Interviewer: The target is L-rhamnose mutarotase from Bacillales: MNICFYDNREITPDENGNVSIDRVYCLEFHDFKDVTWQHLGEVYRSLPQYIVKDNACPMWYGEEEGSAVYLYASVEPSGLQIVGDLSAEQWEMWERMFHRQLSRYDFPSFEC

The starting antibody Fv, numbered sequentially along each chain, is: VH: QVQLQESGPGLVKPSQTLSLTCSFSGFSEKLSLLKVGWIRQPSGKGLEWLAYIELGGYIAYNPSLKSRLTISKDTSKNQVSLKITSVTAADTAVYFCARREFGYFDYWGQGTLVTVSS VL: DIQMTQSTSSLSASVGDRVTITCRASQRIGYRLAWYQQKPGKAVKLLIYYADNLQSGVPSRFSGSGSGTDYTLTISSLQQEDFATYFCQQSRPRRLTFGQGTKLEIK

Computed backbone of the complex, before any changes:
């Protein structure tokens, strides 16, 4: 995967094997067309334990507002922010799949 | 630099719908990425978040008020609107709009006072 | 639902004092906390984000700290312009909640 990203906090498992995620993938939304948004939606739905909920941001593993374990995506001016609290194993699986799925499409991006 | 300004009716009678408009300018980035939230403050009291909208698609409402709130956007006018139905005296407050980024409100408007009175 | 509690509604202090304002979350929020300053007739100003990061343009006498559920805003040497109301806010999405505020007044 050639898409740049950065973490706003170091990803270090705690004593229970849990991590806190705050990552930004430097996607260039300025250059997204309708089909590009559709492809990103397909990527979201392909990832582990995707939660179907109308008019909500993309979520996995647990709803943010009701769960100690959660992961969600937010469209930000600086890129796609991924935020969550989950086990290191859940994060590694999601991250691996996300990077694989991103590589299947031509997403506009920029250097962080 | 981002600038936000609230516009509202000043005075609304009980049971009516309160309509607010946030006008925004000064963006260097794509308008579809702008996140705008509404926060209110009754006199002498704290801040209560009401709603936010991502101009790229997603909406969130304060769950305690969701049934009475509607947030919408008009990117051609650089405006975000909030409606609150069936108002009472408890809805009397200063209403702010603010830009949301990474979960924080980094630029706020000056606020507009709305009084609900007969 | 995450409740944010600022147990002190009003504080009196003098110019030059070191002031601490506290905020407690009803459950763990980690680094996902912000502090705001509000003065009458002025726009609300973001001071601190991610619990301890200083917003651009905010004086270095302001600092944030805390972990788990307990958070502190510190003003190391109070200035005349710092008399205001201070709010904390948890930044987990979709359930944005504020503390009740702490008014900092001249002694």
């Amino acid at each position: 995967m050639n898409i740049c990203f950065y973490d706003n906090r170091e990803i270090t498992p705690d004593e229970n094997g849990n991590v806190s995620i705050d990552r930004v993938y430097c996607l260039e939304f300025h250059d997204f067309k309708d089909v590009t948004w559709q492809h990103l939606g397909e990527v979201y739905r392909s990832l582990p334990q995707y939660i179907v909920k109308d008019n909500a941001c993309p979520m996995w593993y647990g709803e943010e507002e009701g769960s100690a374990v959660y992961l969600y995506a937010s469209v930000e001016p600086s890129g796609l922010q991924i935020v969550g609290d989950l086990s290191a194993e859940q994060w590694e699986m999601w991250e691996r799949m996300f990077h694989r799925q991103l590589s299947r499409y031509d997403f506009p991006s920029f250097e962080c | 630099q981002v600038q936000l300004q609230e516009s509202g009716p000043g005075l609304v009678k009980p049971s009516q719908t309160l309509s607010l408009t946030c006008s925004f300018s000064g963006f260097s980035e794509k308008l579809s990425l702008l996140k705008v939230g509404w926060i209110r403050q009754p006199s002498g009291k704290g801040l209560e978040w009401l709603a936010y909208i991502e101009l790229g698609g997603y909406i969130a409402y304060n769950p305690s008020l969701k049934s009475r709130l509607t947030i919408s956007k008009d990117t051609s006018k650089n405006q975000v609107s909030l409606k609150i139905t069936s108002v009472t005296a408890a809805d009397t407050a200063v209403y702010f709009c603010a830009r949301r980024e990474f979960g924080y409100f980094d630029y706020w408007g000056q606020g507009t006072l709305v009084t609900v009175s007969s | 639902d995450i409740q944010m509690t600022q147990s002190t509604s009003s504080l009196s202090a003098s110019v030059g004092d070191r002031v601490t304002i506290t905020c407690r979350a009803s459950q763990r929020i980690g680094y996902r906390l912000a502090w705001y300053q509000q003065k009458p007739g002025k726009a609300v100003k973001l001071l601190i984000y991610y619990a301890d990061n200083l917003q651009s343009g905010v004086p270095s006498r302001f600092s944030g700290s805390g972990s788990g559920t307990d958070y502190t805003l510190t003003i190391s040497s109070l200035q005349q312009e710092d008399f205001a109301t201070y709010f904390c806010q948890q930044s987990r999405p979709r359930r944005l909640t504020f503390g009740q505020g702490t008014k900092l007044e001249i002694k």

Designer: Every structure and binding outcome here is a prediction, with no measured affinity behind it.

Interviewer: The first mutant pairs heavy-chain Phe102→Val with light-chain Tyr50→Met. Phe102 rests against target Val24, Glu76 and Gln81, while Tyr50 touches target Asn8 and hydrogen-bonds to Arg9 and Asp22. Would dropping it mean missing a better binder?

Designer: No, drop it; predicted binding declines. Valine trades target Val24 for Val83, methionine only grazes the target, and the pose shifts. Losing either ring could be responsible.

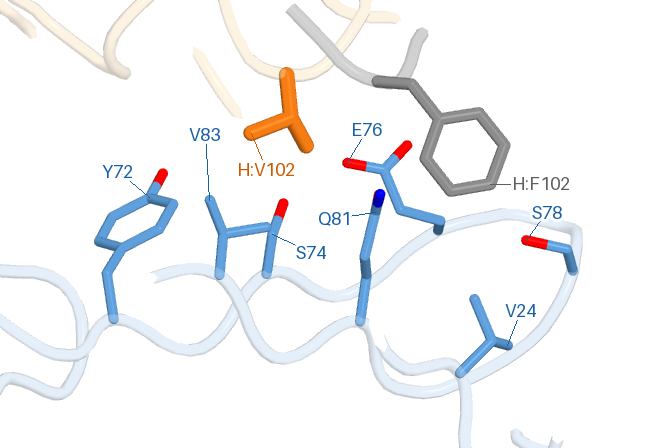
Heavy-chain Phe102→Val, with the old side chain gray, the new one orange, and target residues including Val24, Glu76 and Val83 blue. Dashes in these pictures mark polar contacts in a single prediction; only those that persist from model to model count as bonds in the text.

Interviewer: Verdict on light-chain Gly30→Asn, Asn53→Lys and Pro93→Arg? Gly30 has no steady contact, Asn53 brushes target Arg9, and Pro93 lies against target Glu64 and Tyr72.

Designer: Beneficial in the prediction, so this becomes the running best. Asn30 hydrogen-bonds to target Asp85, and Arg93 bonds to the backbone of target Glu64 and Ser67 while leaning on Tyr70. Together these may outweigh placing Lys53 near the target's similarly charged Arg9.

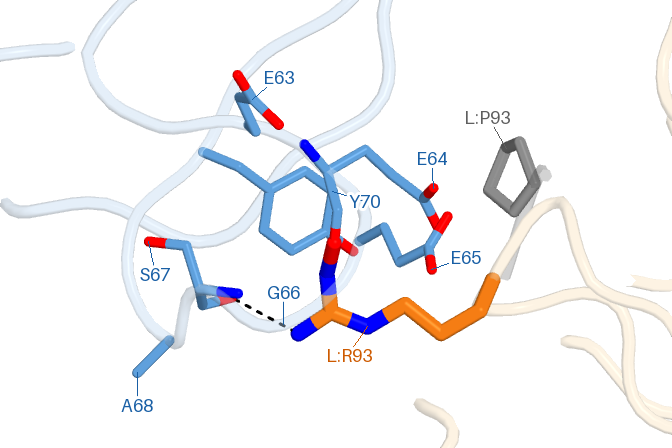
Light-chain Pro93→Arg with target Glu64, Ser67 and Tyr70.

Interviewer: Light-chain Asp52 forms a salt bridge with target Arg9. Tell me plainly whether Asp52→Ser helps or harms.

Designer: Neither, really, as modelled, so Asp52 stays. Serine hydrogen-bonds to that arginine, which may compensate for the lost bridge.

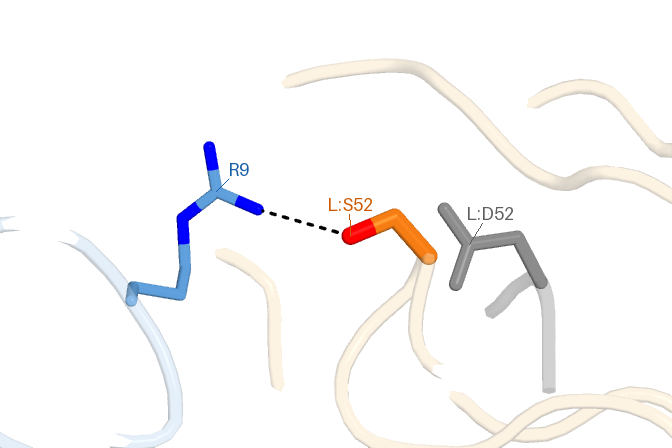
Light-chain Asp52→Ser with target Arg9.

Interviewer: Heavy-chain Phe102→Glu replaces the ring lying against target Val24, Glu76 and Gln81. Does it bind less well than the running best?

Designer: Yes, less well by prediction. Glutamate gains a hydrogen bond to target Ser78 but loses Val24. A negative charge beside the target's Glu76 is probably unwelcome.

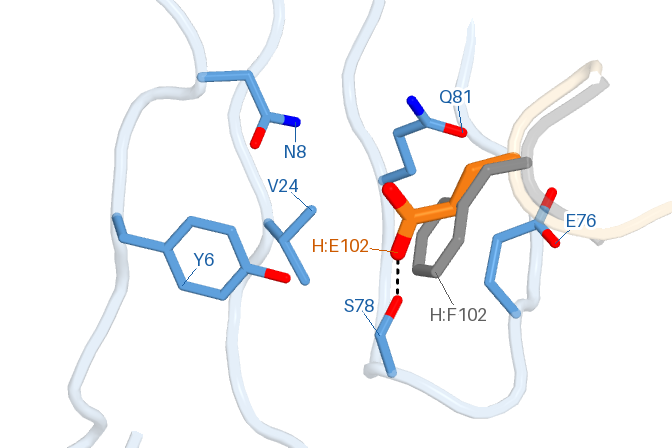
Heavy-chain Phe102→Glu with target Val24, Glu76 and Ser78.

Interviewer: Would light-chain Asp52→Gln, at the salt bridge to target Arg9, outcompete the running best?

Designer: No, it would be expected to lose. Glutamine hardly touches the arginine. Short aspartate and serine both engage it, so the longer, neutral side chain may be poorly placed.

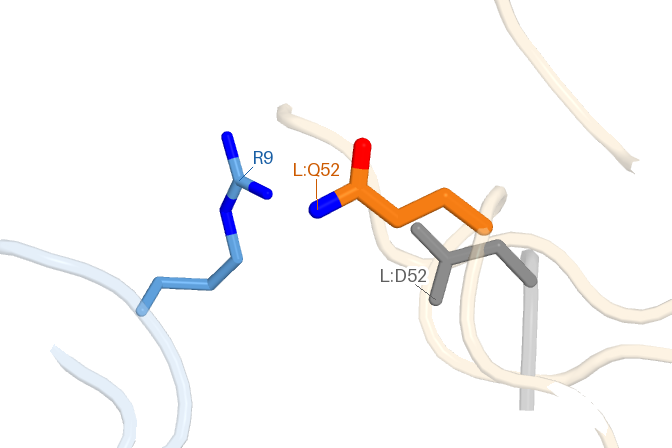
Light-chain Asp52→Gln with target Arg9.

Interviewer: Heavy-chain Lys30 hydrogen-bonds to the backbone of target His30. Is the Lys30→Asp mutant a stronger binder?

Designer: No, it is predicted to bind about as well. Aspartate scarcely reaches the histidine, suggesting that the bond contributes little.

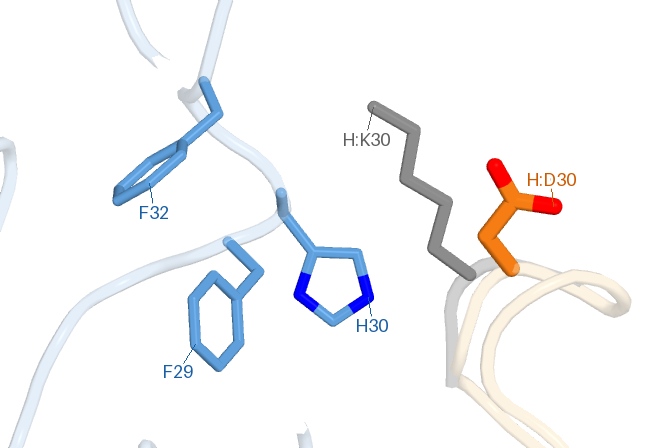
Heavy-chain Lys30→Asp with target Phe29, His30 and Phe32.

Interviewer: Heavy-chain Lys30→Phe replaces that same partner of target His30. If I drop it, do I miss a better binder?

Designer: No, computed binding is about the same, and Lys30 stays. The ring settles against target His30, while heavy-chain Glu29 loses target Pro77, perhaps an even trade.

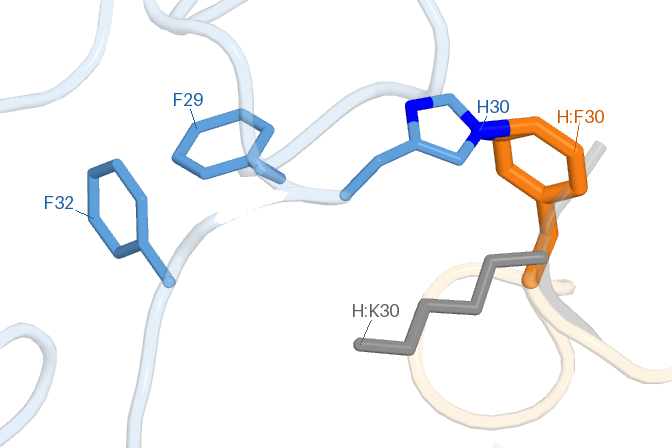
Heavy-chain Lys30→Phe with target Phe29, His30 and Phe32.

Interviewer: Verdict on heavy-chain Leu31→Phe, Phe102→Lys and Tyr104→Phe? Only Phe102 has steady contacts, with target Val24, Glu76 and Gln81.

Designer: Neutral in the prediction, so none is kept. Lys102 loses target Val24 but hydrogen-bonds to Tyr6, and neither new phenylalanine makes a lasting contact. A polar bond may be standing in for lost packing.

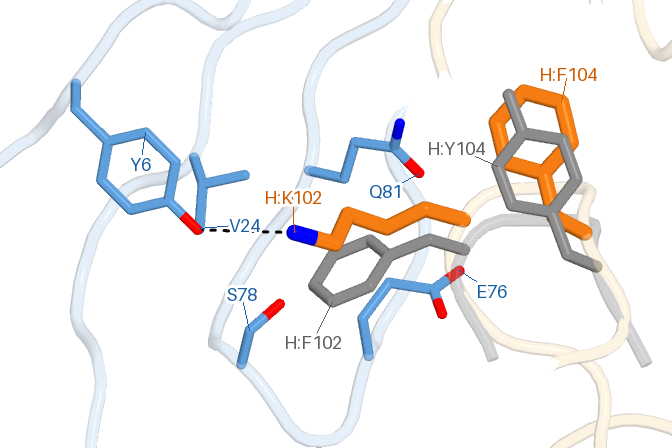
Heavy-chain Phe102→Lys and Tyr104→Phe with target Tyr6, Glu76 and Gln81.

Interviewer: Take heavy-chain Phe102→His, beside target Val24 and Glu76, with light-chain Arg92→Phe and Arg93→Ser. Both arginines touch target Tyr70; Arg92 pairs with target Asp85, and Arg93 bonds to the target backbone at Glu64 and Ser67. Does this help or harm?

Designer: It harms predicted binding greatly. His102 keeps the old contacts and adds target Ser78, but Phe92 loses the salt bridge and Ser93 the backbone bonds. Removing two positive charges from an acidic patch seems the likeliest cause, though no edit is isolated.

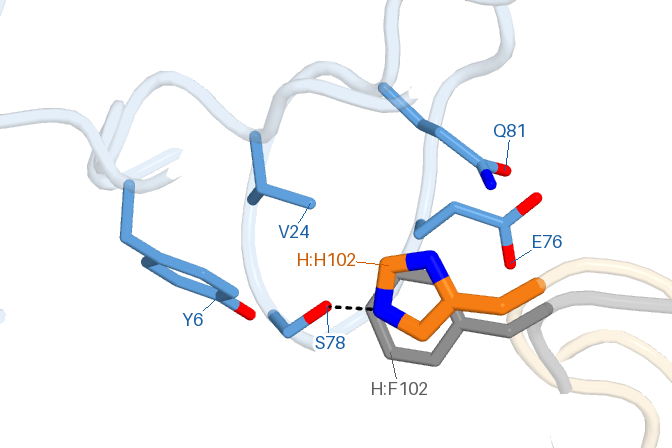
Heavy-chain Phe102→His with target Val24, Glu76 and Ser78.

Interviewer: Heavy-chain Glu101 touches target Pro77, and neighbouring Phe102 meets target Val24, Glu76 and Gln81. Does Glu101→Leu with Phe102→Gln bind less well than the running best?

Designer: No, just as well in the model, so the running best stands. Leu101 keeps the proline contact, while Gln102 gives up target Val24 and hydrogen-bonds to Tyr6, Asn8 and Ser78. The contacts don't explain why those extra bonds bring no gain.

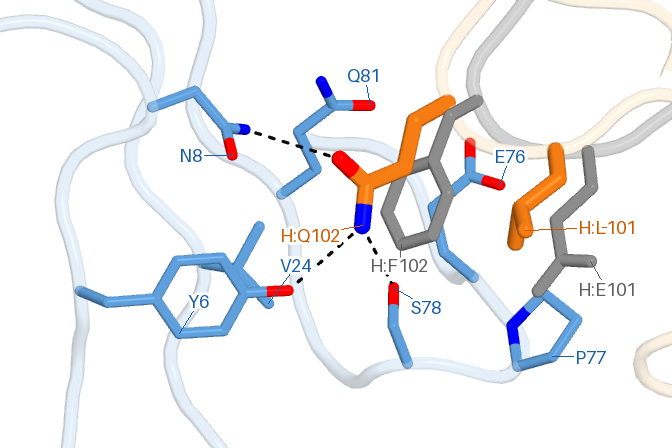
Heavy-chain Glu101→Leu and Phe102→Gln with target Tyr6, Asn8, Pro77 and Ser78.

Interviewer: Consider heavy-chain Glu54→Arg with light-chain Ala51→Lys and Arg95→Ser. Glu54 grazes target Ser74, Ala51 brushes target Arg9, and Arg95 forms a salt bridge with target Glu65. Would this outcompete the running best?

Designer: No, it is predicted to lose by a wide margin. Arg54 reaches target Val75, but Lys51 sits near the target's positive Arg9 and Ser95 gives up the bridge. Added repulsion and lost attraction could both contribute.

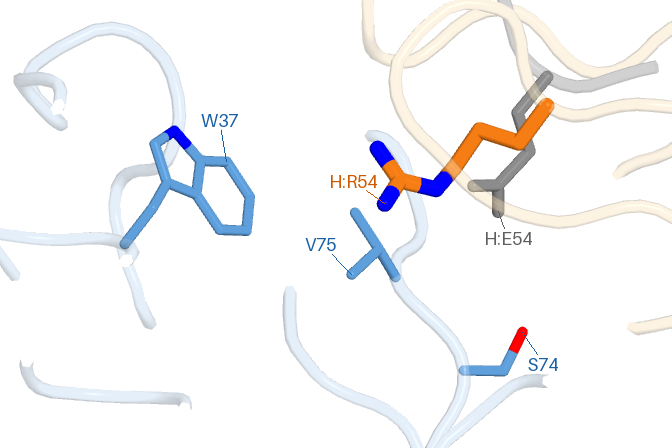
Heavy-chain Glu54→Arg with target Trp37, Ser74 and Val75.

Interviewer: Now heavy-chain Leu33→Met with light-chain Arg32→Met and Tyr50→Leu. Leu33 nestles against target Phe29, Trp37 and Pro77. Arg32 bonds to target Ile21 and Asp22, and Tyr50 to target Arg9 and Asp22. Is this a stronger binder?

Designer: No, modelled binding is similar, so none carries forward. Met33 retains only target Phe29, and both bonds to target Asp22 disappear. Packing by Met32 and Leu50 may compensate, as may new bonds from light-chain Arg92 to the target backbone at Ile21 and Gly84.

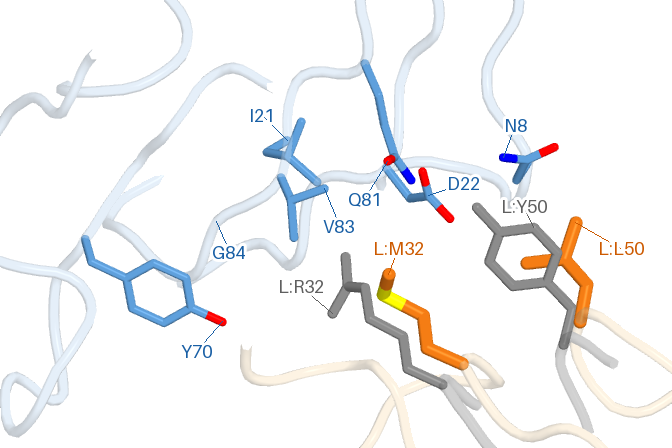
Light-chain Tyr50→Leu and Arg32→Met with target Asn8, Asp22 and Val83.

Interviewer: Heavy-chain Phe102→Gln now comes alone, replacing the ring against target Val24, Glu76 and Gln81. Would dropping it mean missing a better binder?

Designer: Yes, keep it; it is predicted to bind better and becomes the running best. Glutamine hydrogen-bonds to target Tyr6, Asn8 and Ser78, and its backbone still bonds to Glu76. A neutral amide can both donate and accept bonds, which probably suits this polar site without glutamate's repulsion. Heavy-chain Glu101→Leu apparently offsets that benefit in the earlier pairing.

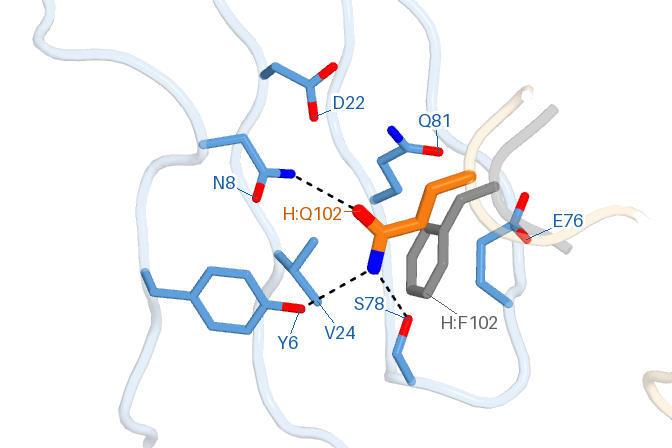
Heavy-chain Phe102→Gln with target Tyr6, Asn8, Glu76 and Ser78.

Interviewer: Verdict on light-chain Asn30→Tyr, Arg92→Ile and Arg95→Trp? Asn30 hydrogen-bonds to target Ser20 and Asp85, Arg92 engages target Ser67, Tyr70 and Asp85, and Arg95 pairs with target Glu65.

Designer: Strongly detrimental, as predicted binding goes. Tyr30 and Trp95 merely rest against the former partners, Ile92 makes only a backbone bond to target Tyr70, and the pose shifts. Bulk seems a poor substitute for salt bridges to target Glu65 and Asp85, though the edits can't be separated.

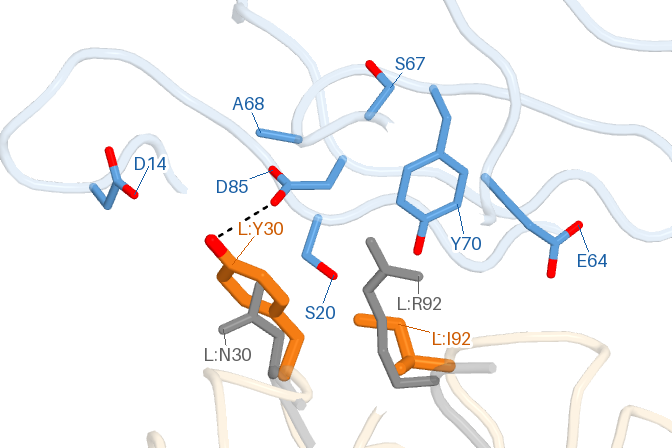
Light-chain Arg92→Ile and Asn30→Tyr with target Ser20, Tyr70 and Asp85.

Interviewer: Do heavy-chain Leu55→His, Glu101→Leu and Tyr104→Phe help or harm? Leu55 and Tyr104 lack steady contacts, while Glu101 touches target Pro77 and Ser78, close to the negative Glu76.

Designer: They help in the prediction, and all three join the running best. His55 lies against target Trp37 and Val75, Leu101 keeps target Pro77 without the charge conflict, and Phe104 still has no steady partner. New packing and reduced repulsion are plausible reasons, but Leu101 brings no evident gain earlier, and no single edit can be credited.

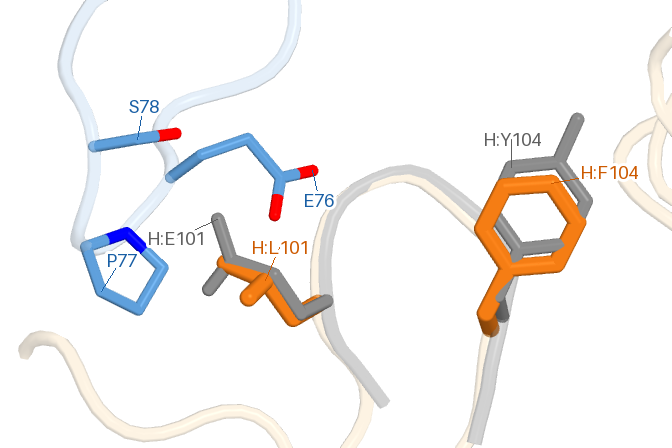
Heavy-chain Glu101→Leu and Tyr104→Phe with target Glu76, Pro77 and Ser78.

Interviewer: Heavy-chain Lys30 touches target His30 and bonds to its backbone, while heavy-chain Arg100 only skims target Glu76. Does Lys30→Pro with Arg100→Leu make a stronger binder?

Designer: Yes, far stronger by prediction, and both are kept. Pro30 sits against target His30, Leu100 has no steady contact, and heavy-chain Gln102 regains a bond to target Asn8 that the previous mutant lacks. These contacts hardly explain so large a gain; the loops may be better shaped for binding.

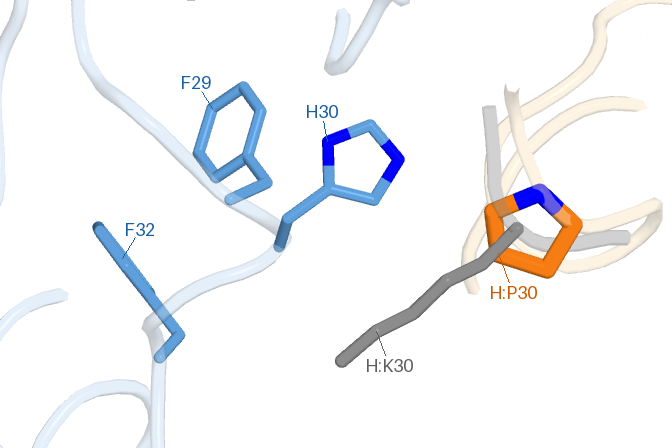
Heavy-chain Lys30→Pro with target Phe29, His30 and Phe32.

Interviewer: Which design is best overall?

Designer: That one, with a confidently modelled interface and far better predicted binding than the start. It carries heavy-chain Pro30, His55, Leu100, Leu101, Gln102 and Phe104, plus light-chain Asn30, Lys53 and Arg93.

Its sequence is: VH: QVQLQESGPGLVKPSQTLSLTCSFSGFSEPLSLLKVGWIRQPSGKGLEWLAYIEHGGYIAYNPSLKSRLTISKDTSKNQVSLKITSVTAADTAVYFCARLLQGFFDYWGQGTLVTVSS VL: DIQMTQSTSSLSASVGDRVTITCRASQRINYRLAWYQQKPGKAVKLLIYYADKLQSGVPSRFSGSGSGTDYTLTISSLQQEDFATYFCQQSRRRRLTFGQGTKLEIK

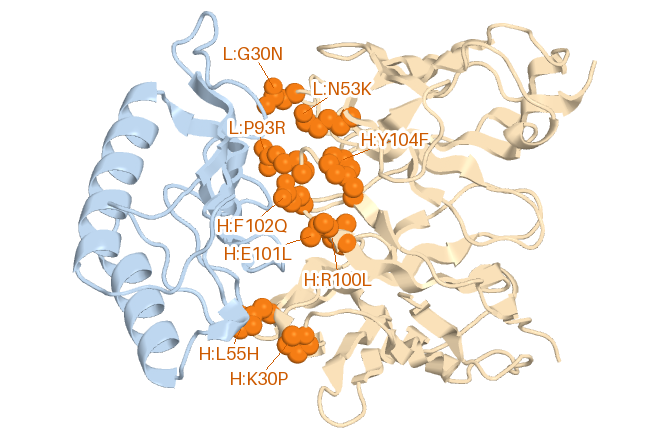
The final complex, with the target pale blue, the binder pale orange and side chains that differ from the start as orange spheres.

Interviewer: What does this target want from a binder?

Designer: The predictions favor a neutral amide at heavy-chain 102, bonding to target Tyr6, Asn8 and Ser78, with heavy-chain Lys35 pairing with target Glu76. Around them, heavy-chain Leu33, His55 and Leu101 cover the target's hydrophobic Phe29, Trp37, Val75 and Pro77. Heavy-chain Pro30 and Leu100 are favored as a pair, although position 30 tolerates quite different side chains.

On the light chain, they favor arginines at 92, 93 and 95, near target Glu64, Glu65 and Asp85, and a short aspartate or serine at 52 for target Arg9. Light-chain Arg32 and Tyr50 hold target Asp22 but appear replaceable in one combination.

They argue against glutamate at heavy-chain 102 and glutamine at light-chain 52. Above all, they discourage removing arginines at light-chain 92, 93 or 95: every large predicted loss involves that, though always alongside other edits.